User: The target is a MoaD/ThiS family protein: MKIEVNLVAAYKLIAQKGRLTLELPEKSSVHDVIKAVVKTAPALKSHWLEKDGSPSQQLHPFLNGDDVSTLSEGLNTCLETGDSLEFIPPLSGG

The starting design is an antibody Fv: VH: QVQLQESGPGLVKPSETLSLTCTVSGSSLSKDDFHWVRQPPGKGLEGLGVISDGSSVRYNSALMSRVTISKDNSKSQVSLKMSSLTAADTAVYYCARSDSPYQLDVWGQGTTVTVSS VL: DIQMTQSPSSLSASLGDRVTISCSASQGINFYVNWYQQKPDGTVKLLIYYTDDLHSGVPSRFSGSGSGTDYTLTISSLQPEDIATYYCQQAFSLPLTFGGGTKLEIK

Modelled complex:
């Protein structure tokens, strides 16, 4: 299945690319996309993954405009062909 | 803690139907995907198909006309039926569990099936 | 179907040697390769998934690498318990397909 990934602001600069089209197996999840993007753009690894390989709690992907944290399965939400994921870095201001 | 155990006949005759059962412990059949994999003597591993947590089935395209995979949640059993057996179906048959996508992280010990008249 | 070509089919090495096993897919599989160890008694275990992720309990002397169509399993220092047959498997699309295996023996 094909998934569109958009990397915004600092993530676009770190990856040196703002848009990716990924080909993934059936039943792939948002978590699987995070891992696939890190394989494609390794400079994102320290920003997106903890030392144990789990996704950072600061990572806020949006699936077709919806914050994935509001979905019942969270990062385990399964994807479909044509889905779009957007990764936006947290705003500083705290 | 998930354990898989295959069982079935050791010897079957050509043209008959093979019936194998995989008994699953330590997990629910509605949670994981389950695969059948076989290995002919002296040869490599061949995937036969998968039954999903939602009970949908995907088969090896070369064998799909002869293979049926099903499950019985109340008995914690996954079943394989294979019709029209020939000597080429002689193999060790394994069941295996996967997480998505398709990493077979728990295997049964396998059961040997010989097809001979 | 995606064909997996594994080489060598057999390999003999000394204890402490670095061992490399290669696997080639008939099309790009985007890092979706897993590696399995089959002991002489027929027991099969997952070693590595997604190219280079070690399965729980797998010794760190095992590693994986590759991209596109070409992938490798490496044992950095061969141990007696590593006598086994090793299989690659693509996890990109159904049906799941395996390489032909590499039988590893110690000299």
């Amino acid at each position: 299945m094909k998934i569109e990934v958009n990397l915004v602001a600092a993530y676009k600069l770190i990856a040196q690319k703002g848009r990716l089209t990924l080909e993934l197996p059936e039943k792939s999840s948002v978590h699987d996309v995070i891992k696939a993007v890190v394989k494609t753009a390794p400079a994102l690894k320290s920003h997106w993954l903890e030392k144990d390989g789990s996704p950072s709690q600061q990572l806020h992907p949006f699936l077709n405009g919806d914050d994935v944290s509001t979905l019942s399965e969270g990062l385990n939400t399964c994807l479909e062909t044509g889905d779009s994921l957007e990764f936006i870095p947290p705003l500083s201001g705290g | 803690q998930v354990q898989l155990q295959e069982s079935g006949p050791g010897l079957v005759k050509p043209s008959e139907t093979l019936s194998l059962t995989c008994t699953v412990s330590g997990s629910s059949l509605s949670k994981d995907d389950f695969h059948w994999v076989r290995q002919p003597p002296g040869k490599g591993l061949e995937g036969l198909g998968v039954i999903s947590d939602g009970s949908s089935v995907r088969y090896n395209s070369a064998l799909m006309s002869r293979v049926t995979i099903s499950k019985d949640n109340s008995k914690s059993q996954v079943s394989l039926k294979m019709s029209s057996l020939t000597a080429a179906d002689t193999a060790v048959y394994y069941c295996a569990r996967s997480d998505s996508p398709y990493q077979l992280d728990v295997w049964g010990q396998g059961t040997t099936v010989t097809v001979s008249s | 179907d995606i064909q997996m070509t594994q080489s060598p089919s057999s390999l003999s090495a000394s204890l402490g040697d670095r061992v490399t096993i290669s696997c080639s897919a008939s099309q790009g599989i985007n890092f979706y390769v897993n590696w399995y160890q089959q002991k002489p008694d027929g027991t099969v275990k997952l070693l590595i998934y997604y190219t280079d992720d070690l399965h729980s309990g797998v010794p760190s002397r095992f590693s994986g690498s590759g991209s596109g169509t070409d992938y490798t399993l490496t044992i950095s220092s061969l141990q007696p318990e590593d006598i086994a047959t090793y299989y690659c498997q693509q996890a990109f699309s159904l049906p799941l397909t395996f390489g032909g295996g590499t039988k590893l023996e110690i000299k």

How does it sit?

Model: These structures and outcomes are all computed; no binder was made or tested. Numbering runs sequentially along each chain, and residues without a VH or VL label are the target's.

VH meets a target loop, pairing VH D33 and VH D53 with K27, and VH R58 with E26. VL covers the stretch from E23 to P25 and the helical lysines K35 and K39, which pair with VL D53 and VL D52, respectively.

User: What does the first trial, VL Y50->P + VL F92->L, do?

Model: It is predicted to destabilize the complex greatly. Originally, VL Y50 in CDR-L2 lies against K35 and K39 and hydrogen-bonds to the A36 backbone, while VL F92 in CDR-L3 covers E23 and L24. The variant cannot be placed reliably, and neither mutation can be blamed alone.

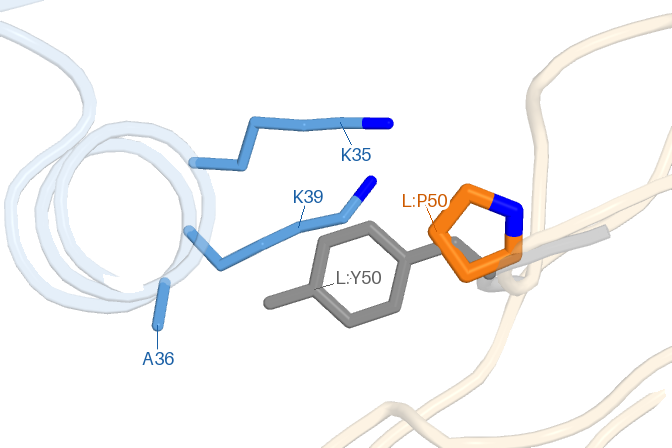
VL Y50->P overlaid on the earlier pose near K35, A36 and K39, with the old side chain gray, the new orange and target residues blue. Dashes in these pictures mark polar contacts in a single prediction; some don't hold up in repeat predictions, and the text doesn't count them.

User: And VL Y32->P?

Model: Strong destabilization is predicted. This CDR-L1 tyrosine rests on L24 and P25. No dependable pose emerges with proline, which may both remove that packing and distort the loop.

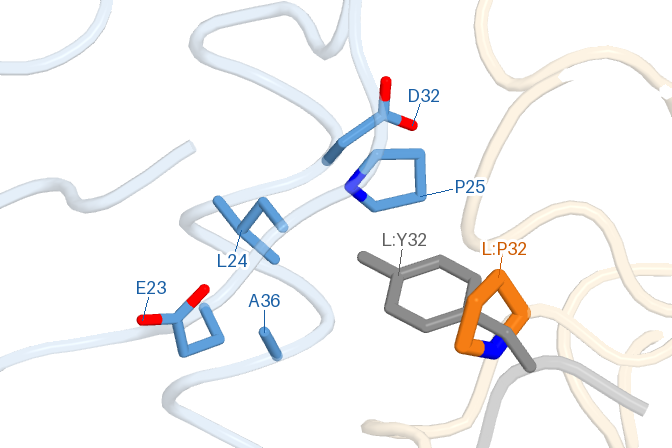
VL Y32->P beside target L24 and P25.

User: What about VL Y50->I?

Model: It is predicted to destabilize the complex. Isoleucine keeps the K39 packing and adds a backbone hydrogen bond there, but loses K35 and A36. New links from VH S100 to D32 and VL D53 to K39 apparently fail to compensate.

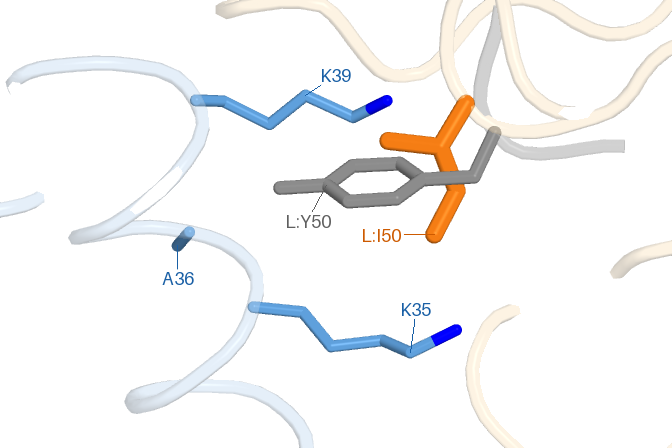
VL Y50->I with target K35, A36 and K39.

User: VL Y50->N?

Model: The complex is predicted to be far less stable. The pose is too uncertain to assign contacts, but small, polar asparagine plausibly cannot replace a ring lying along the lysines' hydrocarbon stems.

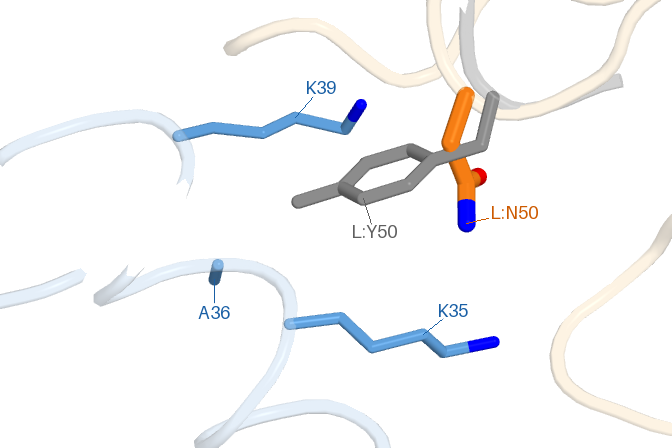
VL Y50->N near target K35, A36 and K39.

User: How does VL Y50->D fare?

Model: Destabilization is predicted. Aspartate forms a salt bridge with K35 and contacts K39, but VL D53 switches from K35 to K39. VH S100 also loses its hydrogen bond to the K27 backbone, and VH P101 leaves P25. Complementary charge seems a poor substitute for the ring.

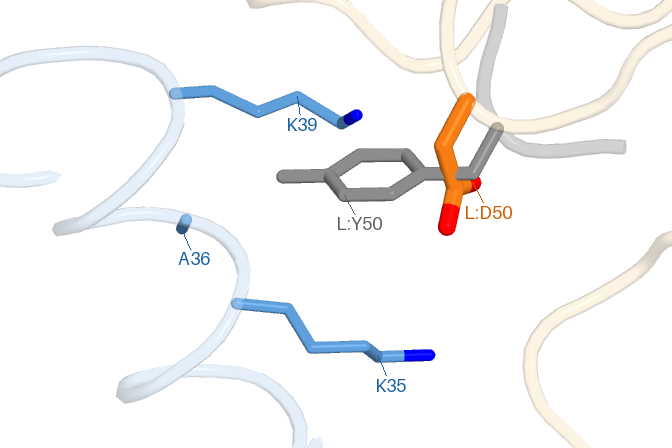
VL Y50->D alongside target K35, A36 and K39.

User: What happens with VL S93->K?

Model: It is predicted to stabilize the complex, and this variant replaces the start as the working design. Neither residue at this CDR-L3 position contacts the target consistently. VH S100 gains a hydrogen bond to D32 while VL Y50 loses its bond to A36, so the contacts offer no clear explanation.

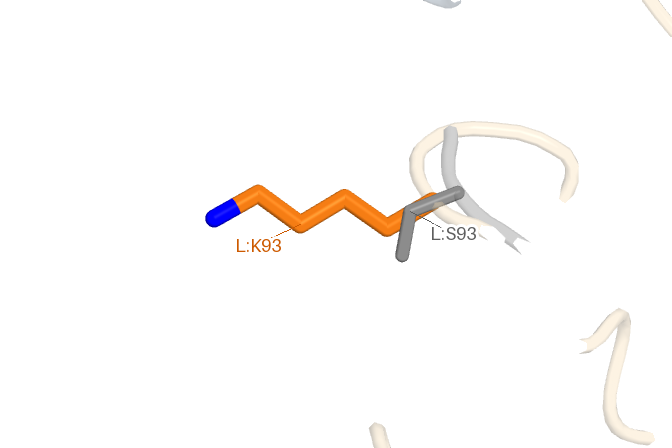
VL S93->K, with no target residue close enough to draw.

User: And VH S52->F + VL Y50->R + VL F92->I?

Model: Together they are predicted to destabilize the complex relative to the working design. VH F52 packs against K27, which serine only grazes, and VL I92 retains E23 and L24. VL R50 still lies against both helical lysines but brings positive charge near K35, a possible penalty. The VL D53 bridge to K35 and the VH S100 bond to D32 disappear.

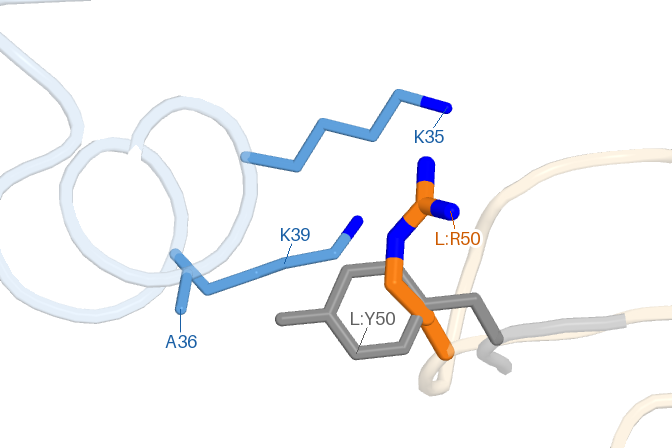
VL Y50->R with target K35, A36 and K39.

User: What about VH D33->Q + VL N30->Y?

Model: Predicted stability is essentially unchanged, so neither is kept. VH Q33 gives up the K27 salt bridge, and VL Y30 trades a hydrogen bond to the E23 backbone for packing against that residue. The effects could be small or could cancel.

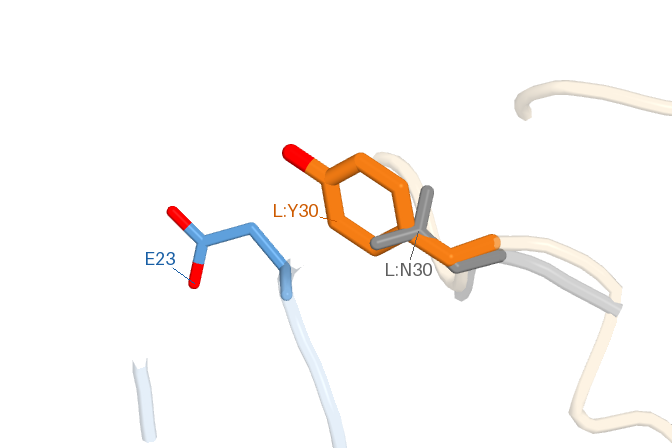
VL N30->Y beside target E23.

User: VL Y50->M?

Model: This mutation is predicted to destabilize the complex. Methionine holds K39 through packing and a backbone hydrogen bond but loses K35, and VL D53 also shifts from K35 to K39. A flexible chain seems to span the lysines less well than tyrosine.

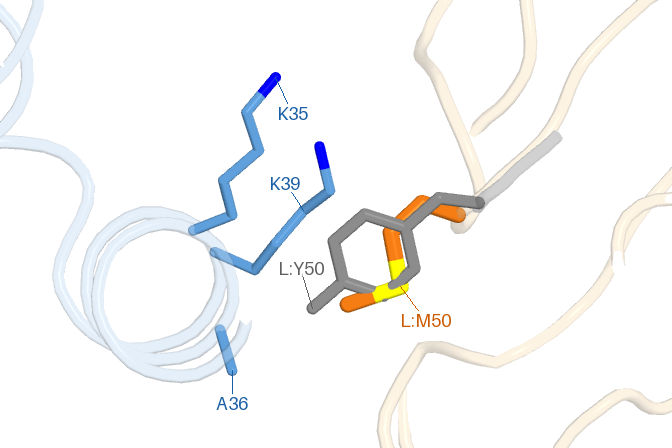
VL Y50->M near target K35, A36 and K39.

User: What does VL F92->L do alone?

Model: It is predicted to leave stability about level and is not adopted. Leucine covers E23 and L24 as phenylalanine does, suggesting the ring is dispensable here. A new salt bridge from VL K93 to E23 brings no evident net gain.

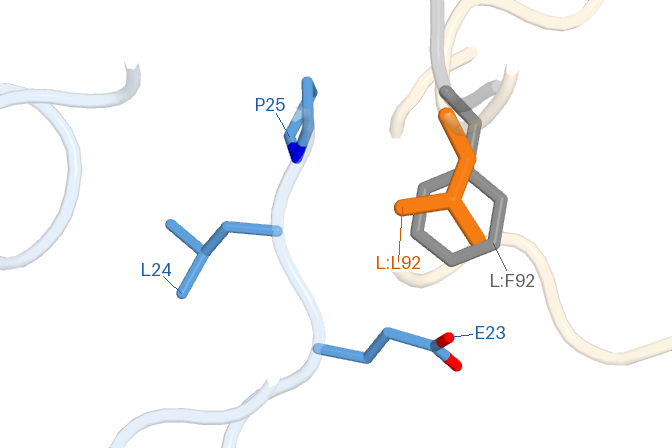
VL F92->L with target E23, L24 and P25.

User: And VL F31->W + VL A91->G?

Model: The pair is predicted to stabilize the complex and joins the working design. VL W31 in CDR-L1 rests against K39, like phenylalanine before it. VL G91, like alanine, only brushes P25, but neighboring VL F92 now packs there. A broader ring or a roomier CDR-L3 could be responsible; the trial does not separate them.

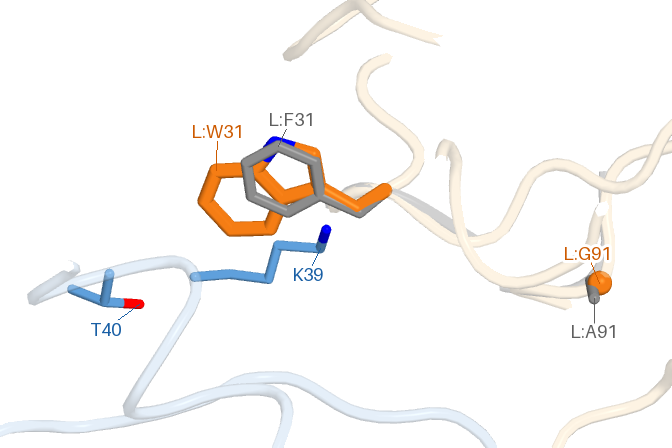
VL F31->W + VL A91->G with target K39 and T40.

User: How about VL Y50->Q + VL D53->A + VL G91->Y?

Model: A large destabilization is predicted, with no trustworthy pose. The mutations remove the ring against K35 and K39 and the acid paired with K35, and may crowd P25. Their individual shares are unknown.

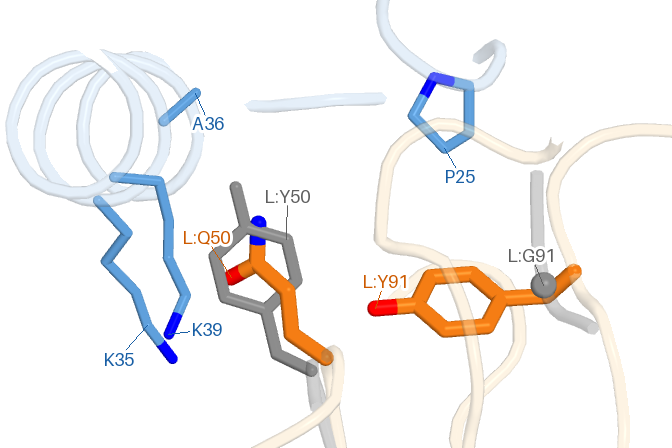
VL Y50->Q + VL G91->Y overlaid on the earlier pose, with target P25, K35, A36 and K39.

User: What comes of VH S52->Y + VH D53->K + VH S56->D?

Model: These CDR-H2 mutations are predicted to stabilize the complex, and all are carried forward. K27 loses its salt bridges to VH D53 and VH D33, and VH K53 makes no lasting contact. Instead, K27 pairs with VH D56 and packs against VH Y52, where the serines offered little. VH Y102 gains a hydrogen bond to the E26 backbone. A ring along the lysine's stem and an acid at its tip may suit it better.

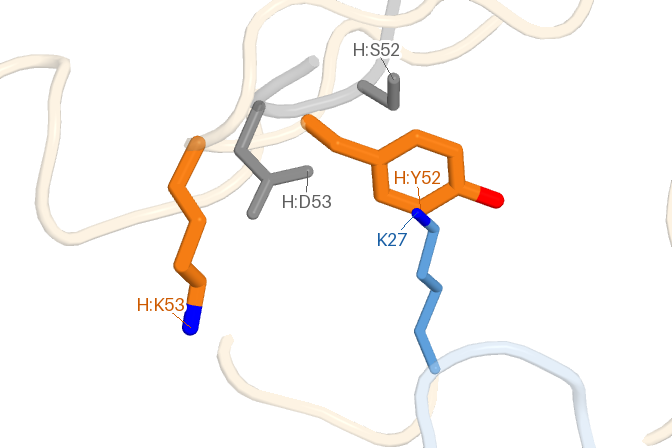
VH S52->Y + VH D53->K around target K27.

User: And VH Y52->A + VH Y102->L + VL F92->Y?

Model: They are predicted to destabilize the complex severely. VH A52 scarcely reaches K27, and VH L102 in CDR-H3 loses the P25 packing and E26 backbone bond. VL Y92 keeps phenylalanine's contacts, so the VH losses are the likelier cause, though none is isolated.

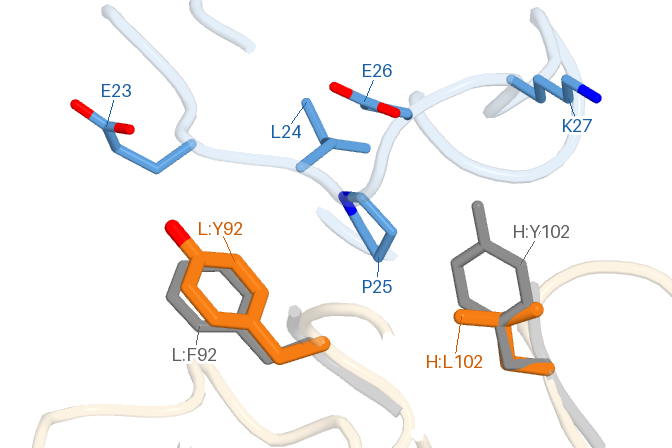
VL F92->Y + VH Y102->L along target E23 through K27.

User: What about VH Y52->S + VL W31->G?

Model: The prediction is a destabilized complex. VH S52 loses hold of K27, as does VL G31 of K39. VL Y50 gains contacts with A36 and K39, and VL D53 moves from K35 to K39, apparently without making up for the missing rings.

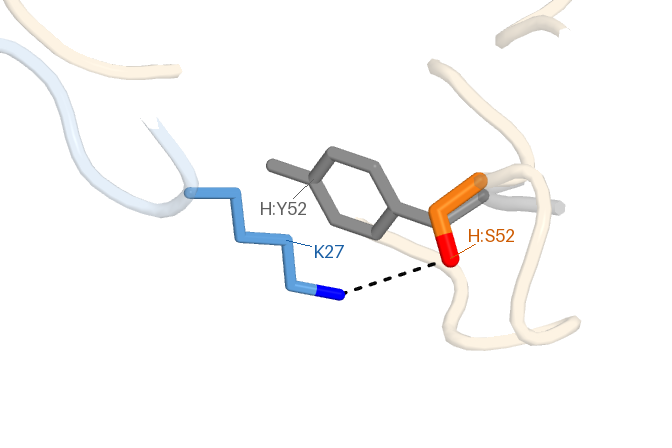
VH Y52->S beside target K27.

User: Which design is best overall?

Model: The working design, carrying VH S52->Y + VH D53->K + VH S56->D + VL F31->W + VL A91->G + VL S93->K, is predicted to form a far more stable complex than the start: VH: QVQLQESGPGLVKPSETLSLTCTVSGSSLSKDDFHWVRQPPGKGLEGLGVIYKGSDVRYNSALMSRVTISKDNSKSQVSLKMSSLTAADTAVYYCARSDSPYQLDVWGQGTTVTVSS VL: DIQMTQSPSSLSASLGDRVTISCSASQGINWYVNWYQQKPDGTVKLLIYYTDDLHSGVPSRFSGSGSGTDYTLTISSLQPEDIATYYCQQGFKLPLTFGGGTKLEIK

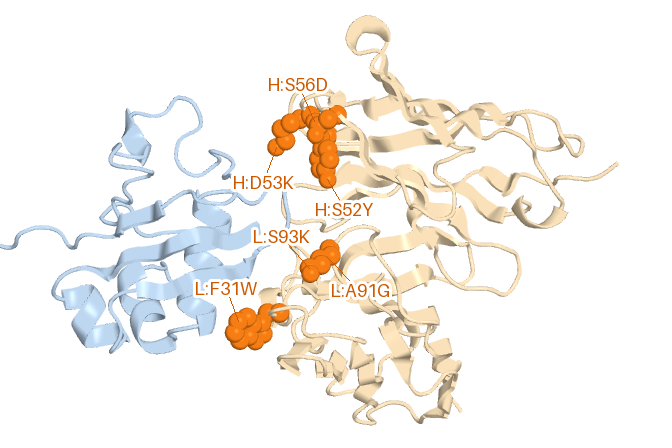
The whole final complex, target pale blue and binder pale orange, with side chains that differ from the start as orange spheres.

User: What does this target want from a binder?

Model: The predictions favor giving each interface lysine an aromatic ring and an acid: VH Y52 and VH D56 for K27, VL Y50 and VL D53 for K35, and VL W31 and VL D52 for K39, which shares VL Y50.

From E23 to P25, they favor packing by VL Y32, VH P101, VH Y102 and a hydrophobic residue at VL 92, either phenylalanine or leucine. VH S100 and VH Y102 add hydrogen bonds to the target loop's backbone.

They disfavor proline at VL 32, combinations that strip away the interface tyrosines or tryptophan, and every tested replacement of VL Y50, even an acid that complements the lysines' charge.